The target was citrate lyase acyl carrier protein, from bacteria.

Target sequence: MELKVAAVAGTTDKNDIFISIEPSSQGIEISLKSKVMEQFGDNIRETIENTLKDMGISSAKIEAEDNGAVEVVIMSRVQTAVMRSAQSTKYIWK

Starting nanobody (VHH), numbered sequentially along the chain: EVQLVESGGGVVQPGGSLRLSCVASRIDVSRYIMAWYRQTPGNQRDWLATIDAGGNLEYADSVKGRFTVSRDNAKNTVYLQMNSLRPEDTALYYCRDFRYNYWGQGTLVTVSS

Co-folded model of the target and the binder:
Amino acid sequence: MELKVAAVAGTTDKNDIFISIEPSSQGIEISLKSKVMEQFGDNIRETIENTLKDMGISSAKIEAEDNGAVEVVIMSRVQTAVMRSAQSTKYIWK
Amino acid sequence: EVQLVESGGGVVQPGGSLRLSCVASRIDVSRYIMAWYRQTPGNQRDWLATIDAGGNLEYADSVKGRFTVSRDNAKNTVYLQMNSLRPEDTALYYCRDFRYNYWGQGTLVTVSS
């Protein structure tokens, strides 16, 4: 899957994560801000990275602002942002 | 180099409406993520709304249903239509470009009886 344009998903509201993504040629770069950074920052970063890998994205610039999102919310926002950036409706779950 | 100029702020009564404009120079608003933020007295800037290159919109819960983002690519301008304004909407409103992280100077909105 190829990223084409900058895209966003999610909000900065409580229990959500705001994801912005743009195409890059420099591998995966994640800038993370989180209210739980010290305790869960590595887990959040890993969830973002694994979701990108599972979708076949090897290069992207991500800006993420987490306000207490659980893992399934993080995965969902990243998936949505990737699909919006790739301008694709062809991604099939399962 | 990139310039973002907000306008349209003013004083309005509760329940009123305003439309803010963000005119961009040297960046194409249709190709990048553009967002609106506001800063209330004593607080950091809060994200309100985003429009991405594909036209996808996201809103903070506090403004969802009352504020609408749109853009006019011919005028290279992003708008924030604010309806049903409340005193807590009083703030300095900024637009932001996510590509180069430029901010405008802000436009002041005061909602007061």

All structures and effects on binding here were computed from models of the interface, and none was measured.

## Mutant 1: N56→Y

The verdict on N56→Y was no real change in predicted binding. Binder N56, in CDR2, lay against target R84, a helix residue, and the tyrosine did the same. An aromatic ring can stack on an arginine, but it brought no evident advantage here. The starting design remained the template.

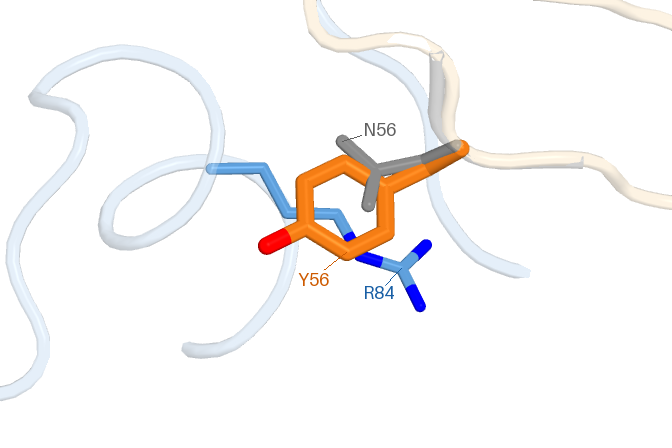
N56→Y beside target R84, with the old side chain in gray, the new one in orange and target residues in blue. Throughout, dashed lines are the polar contacts of just the one model drawn; the text follows the consensus of the predictions, so the two can differ.

## Mutant 2: R31→Y

R31→Y gave a large loss in predicted affinity. Binder R31, in CDR1, had no steady contact with the target, yet the tyrosine mutant could not be placed with confidence. No lost contact accounted for the result, and the mutation was dropped.

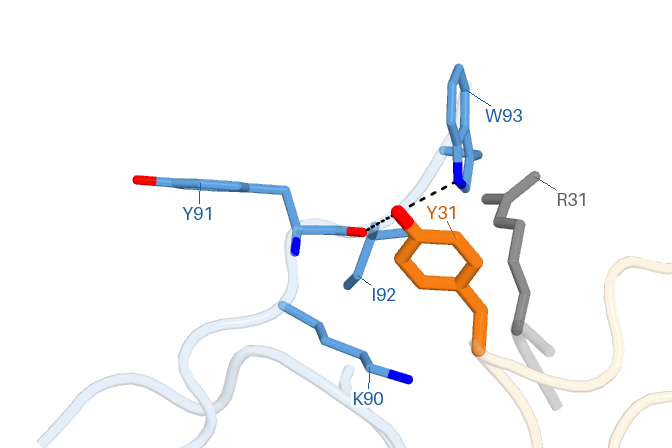
R31→Y with target K90, Y91, I92 and W93.

## Mutant 3: I33→Y

In short, I33→Y was predicted to be far worse. Binder I33, in CDR1, packed against target A6, A7, V8 and S20, a largely nonpolar patch of small side chains. With tyrosine there was no reliable binding pose, probably because the ring was too large for the space. I33 stayed.

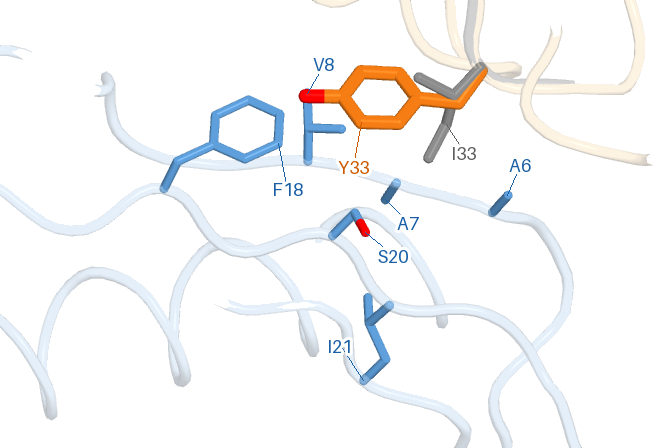
I33→Y laid onto the template's pose, with target A6, A7, V8, F18, S20 and I21.

## Mutant 4: E58→D

E58→D was judged strongly detrimental to predicted binding. Binder E58, in CDR2, rested on target A9 and G10, hydrogen bonded to the G10 backbone and formed a salt bridge with target R84. The aspartate mutant had no dependable pose. It kept the charge but was one methylene shorter, which suggested that the carboxylate needed glutamate's reach to meet its partners. E58 was retained.

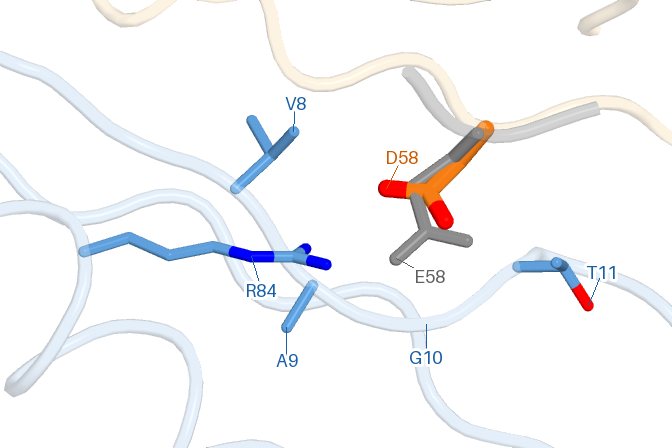
E58→D with target V8, A9, G10, T11 and R84.

## Mutant 5: Y32→H

Y32→H brought a gain in predicted affinity. Neither the tyrosine nor the histidine at this CDR1 position touched the target consistently, so the contacts did not explain it. An indirect effect on the loop that carried binder I33 was possible. This mutant became the template.

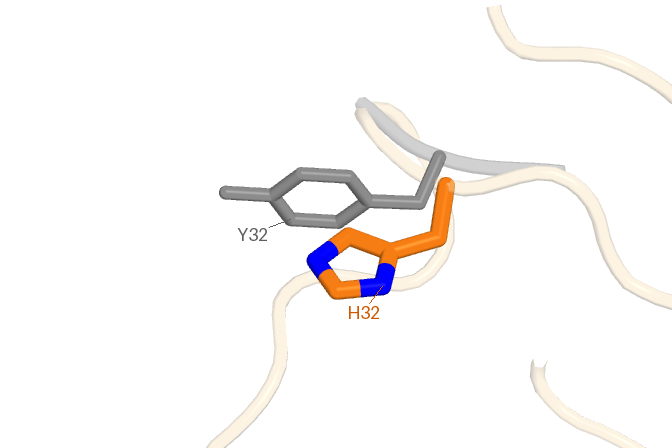
Y32→H, with no target residue close enough to be drawn.

## Mutant 6: R31→Y

On the H32 template, the prediction for R31→Y came down to one word: neutral. Arginine and tyrosine both only grazed target A6. Elsewhere, binder R99 picked up a salt bridge with target E22, as seen in the starting design, without a net benefit. The contrast with mutant 2 suggested that the effect at position 31 depended on its neighbor, though the contacts did not show how. The template kept R31.

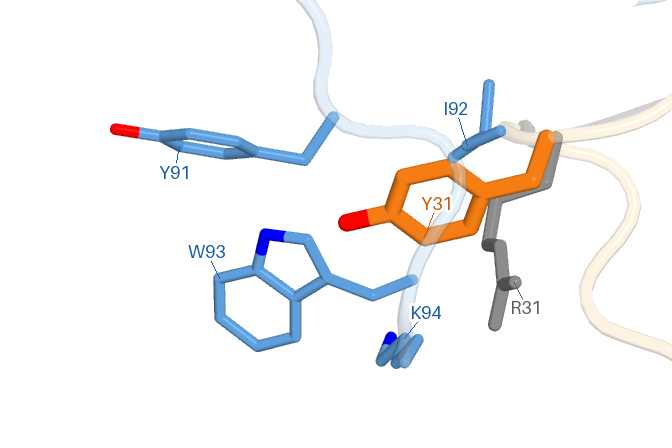
R31→Y with target Y91, I92, W93 and K94.

## Mutant 7: G54→L

The computed verdict on G54→L was heavily unfavorable. Binder G54, in CDR2, only brushed target A6, and the leucine mutant had no well-defined pose. Glycine needs little room and permits backbone angles that other residues resist, so leucine may have crowded the interface or distorted the turn following binder D52 and A53. It was not carried forward.

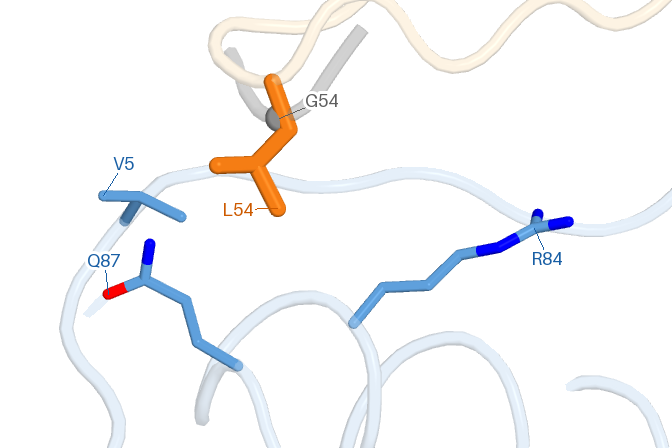
G54→L with target V5, R84 and Q87.

## Mutant 8: T50→S

With T50→S, predicted affinity rose. Binder T50, in CDR2, packed against the target strand residues V8 and F18. Serine kept the F18 contact and lost the one to V8, while binder I33 regained its packing on target S20. Removing the threonine methyl may have let the surfaces settle together more comfortably. S50 joined H32 in the template.

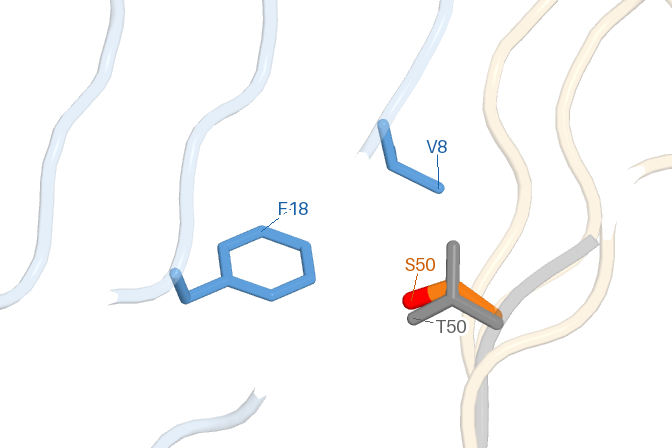
T50→S with target V8 and F18.

## Mutant 9: I33→Y

On the template carrying H32 and S50, I33→Y was best summed up as much worse in the prediction. The isoleucine had still been seated on target A6, A7, V8 and S20, and the tyrosine again left the complex without a trustworthy pose. The smaller residue at binder position 50 had apparently not made room for a ring. The template was unchanged.

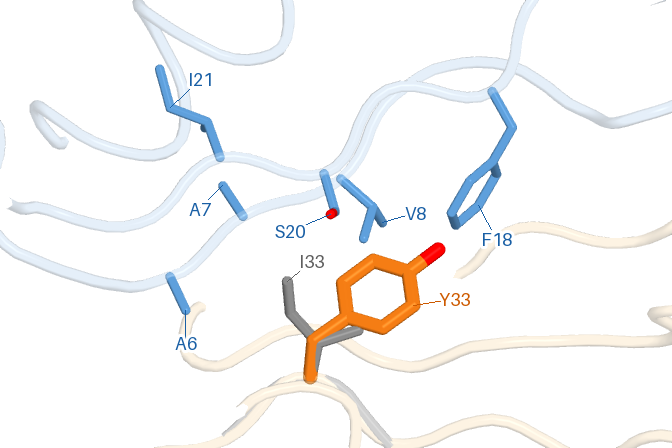
I33→Y laid onto the template's pose, near target A6, A7, V8, F18, S20 and I21.

## Mutant 10: I33→L and Y59→H

Together, I33→L and Y59→H were predicted to be very damaging. In the template, binder I33 covered target A6 to V8 and S20, while binder Y59, in CDR2, lightly touched target T11 and D13. The double mutant could not be positioned reliably. Leucine matches isoleucine in size but branches farther from the backbone, which might have spoiled the fit, but the histidine could also have been responsible. Neither mutation was kept.

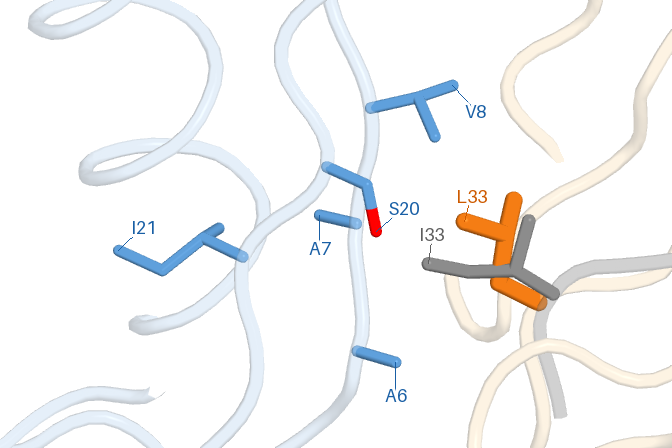
I33→L with target A6, A7, V8, S20 and I21.

## Mutant 11: I33→V

I33→V left predicted affinity about level. Valine preserved the packing on target A6, A7 and V8 but no longer reached S20. Both residues branch at the beta carbon, so a compact, branched aliphatic side chain seemed to suit this patch, and the S20 contact appeared dispensable. With no gain, the template kept I33.

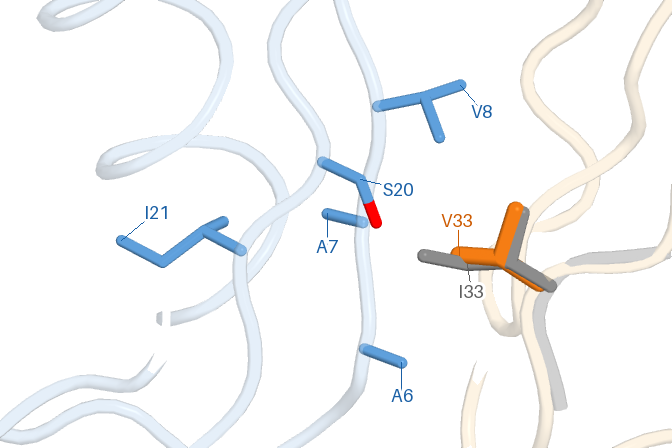
I33→V with target A6, A7, V8, S20 and I21.

## Mutant 12: S50→L

The short answer for S50→L was far weaker predicted binding. Binder S50 sat against target F18, and the leucine mutant had no credible pose. Although leucine is often a good partner for phenylalanine, the order here ran serine, then threonine, then leucine, which pointed to limited space as the deciding factor. S50 stayed.

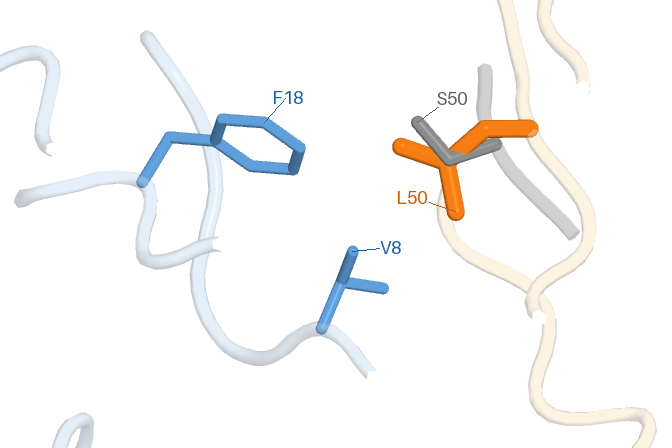
S50→L with target V8 and F18.

## Mutant 13: I33→Y and F98→S

The verdict on I33→Y with F98→S was a severe setback for predicted binding. Binder I33 had packed on target A6 to V8 and S20, and binder F98, in CDR3, had lain across target F18, S20 and E63. The mutant's placement was uncertain. Serine removed an aromatic surface, but Y33 alone had already been enough to lose the pose, so the cost of S98 could not be read from this pair. Both were discarded.

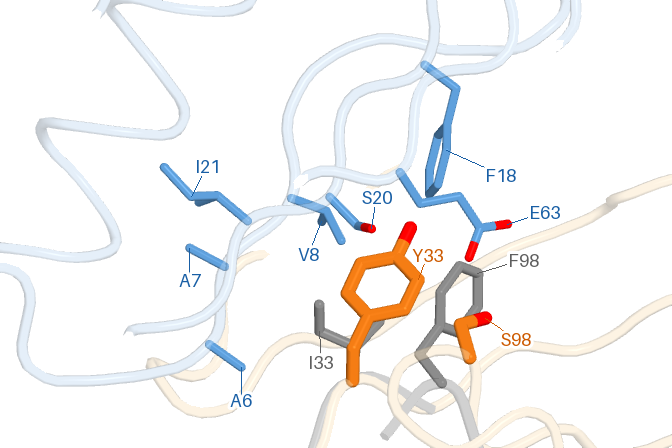
I33→Y and F98→S laid onto the template's pose, with target A6, A7, V8, F18, S20, I21 and E63.

## Mutant 14: R31→T and N56→Y

Combining R31→T and N56→Y raised predicted affinity. Binder T31 just skimmed target A6, as the arginine had, and binder Y56 packed on target R84, as the asparagine had. The unchanged partners offered no explanation. N56→Y had been neutral in the starting design, but neither mutation was tried alone on this template, so the gain could not be assigned to either. Both entered the template, alongside H32 and S50.

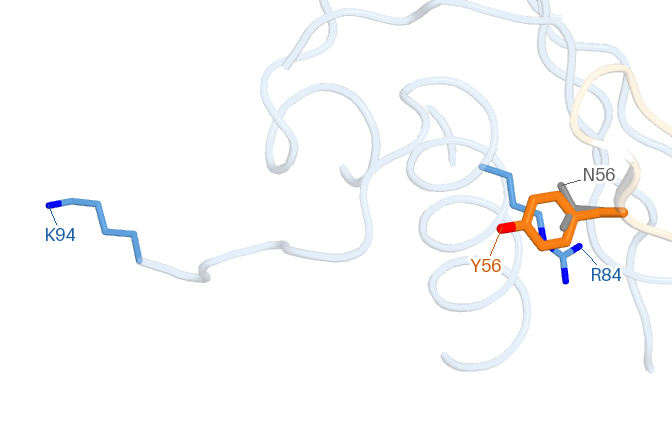
N56→Y with target R84 and K94.

## Mutant 15: D52→M

D52→M caused a steep fall in predicted affinity. Binder D52, in CDR2, packed on target A7 and V8 and hydrogen bonded to the V8 backbone. No convincing pose emerged with methionine. The neighboring target side chains were nonpolar, but the strand's backbone probably needed a polar partner, which the longer, hydrophobic methionine could not properly supply. D52 was retained.

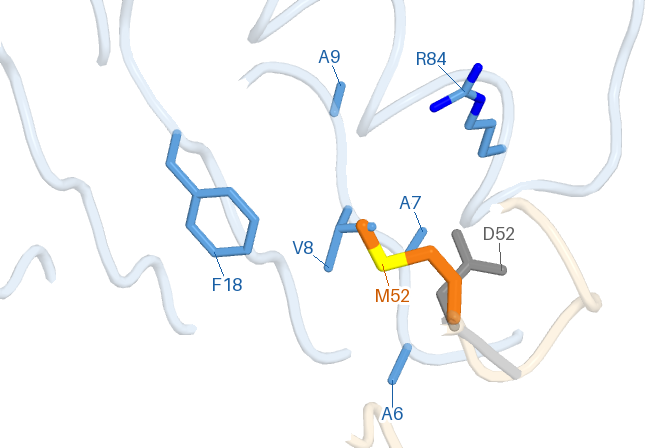
D52→M laid onto the template's pose, with target A6, A7, V8, A9, F18 and R84.

## Mutant 16: Y59→F

In a word, the prediction for Y59→F was neutral. Phenylalanine made the same glancing contacts with target T11 and D13 as the tyrosine. The hydroxyl therefore seemed to contribute little at this edge of the interface. The template kept Y59.

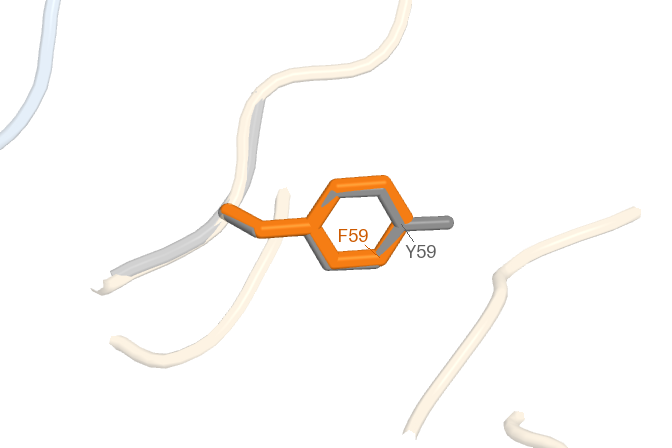
Y59→F, with no target residue near enough to be drawn.

## Mutant 17: Y56→G

Y56→G was rated highly detrimental to predicted binding. Binder Y56 had packed on target R84, whereas glycine lost that contact and only grazed target V8. Binder R99 gained packing on target E22, which did not make up the difference. The likely cost was the missing side chain against R84, perhaps along with a looser CDR2. Y56 stayed.

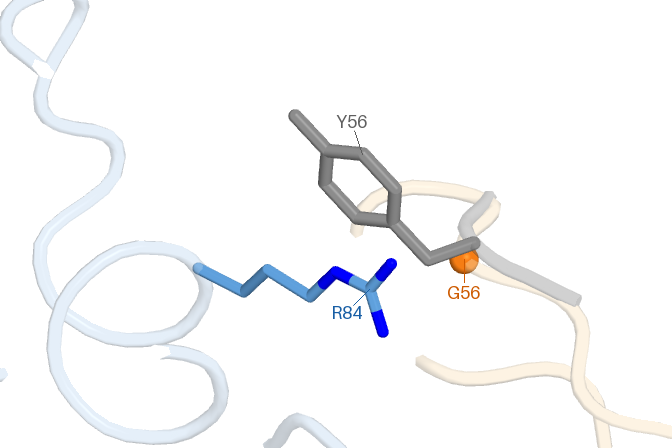
Y56→G with target R84.

## Mutant 18: Y56→Q

Y56→Q lowered predicted affinity, though less sharply than glycine had. Glutamine still packed on target R84, so having a side chain there seemed to recover part of the loss. A flat ring may have covered the arginine better than a flexible amide. That preference could have been specific to this template, since asparagine and tyrosine had been about equal in the starting design. The mutation was not kept.

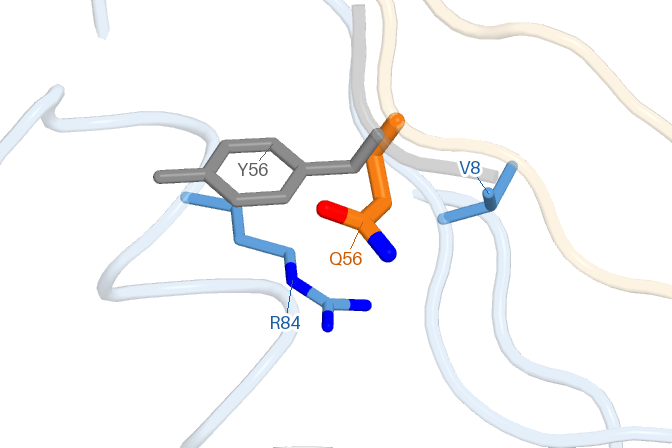
Y56→Q with target V8 and R84.

## Mutant 19: D52→N

Put briefly, D52→N was computed to be far worse. Binder D52 had lain on target A7 and V8 with a hydrogen bond to the V8 backbone, and the asparagine mutant could not be placed with any certainty. Asparagine is nearly the same size but swaps the charged carboxylate for a neutral amide. Taken with the methionine result, this suggested that the carboxylate itself mattered, perhaps as a stronger hydrogen bond acceptor. The template kept D52.

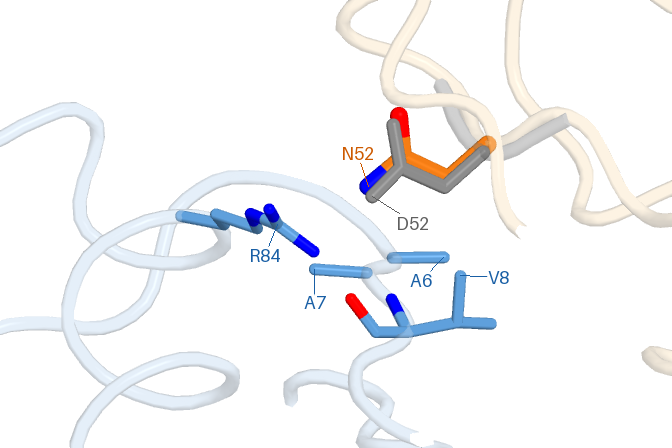
D52→N laid onto the template's pose, with target A6, A7, V8 and R84.

## Final design

The best design was mutant 14, which differed from the start by R31→T, Y32→H, T50→S and N56→Y. Its predicted binding was far better than that of the starting nanobody, and its interface was modelled with confidence.

Final sequence: EVQLVESGGGVVQPGGSLRLSCVASRIDVSTHIMAWYRQTPGNQRDWLASIDAGGYLEYADSVKGRFTVSRDNAKNTVYLQMNSLRPEDTALYYCRDFRYNYWGQGTLVTVSS

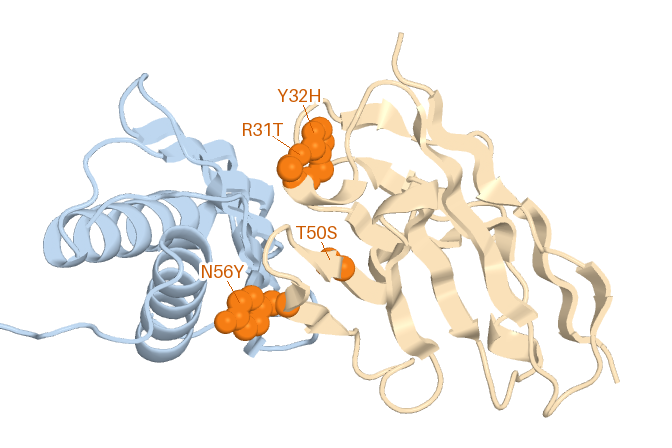
The whole final complex, with the target in pale blue, the binder in pale orange and the side chains that differ from the start as orange spheres.

## What the predictions favored

The modelled interface centered on the target stretch from V5 to D13, together with F18, S20 and R84. Along that stretch, the predictions favored binder carboxylates of the appropriate length: aspartate at 52 for the target V8 backbone, and glutamate at 58 for the target G10 backbone and R84. Binder A53 added a backbone hydrogen bond to target A6 in the final model.

Binder W47 covered target T11, T12 and F18, and binder F98 covered target F18, S20 and E63. Binder R96 and R99 formed salt bridges with target E63 and E22, respectively, while binder D61 made a backbone hydrogen bond to target D13 despite their like charges. None of these binder residues was mutated on its own, so their importance was inferred from the models alone.

Elsewhere, the predictions favored isoleucine or valine at binder position 33 over target A6 to V8, a small serine at 50 against target F18, glycine at 54 and, in the final background, tyrosine at 56 against target R84. Histidine at 32 was preferred to tyrosine for reasons the contacts did not reveal, and position 59 accepted either tyrosine or phenylalanine. The changes to avoid, by these predictions, were added bulk at 33, 50 or 54, loss of the ring at 56, removal of the charge at 52 and shortening of the acid at 58.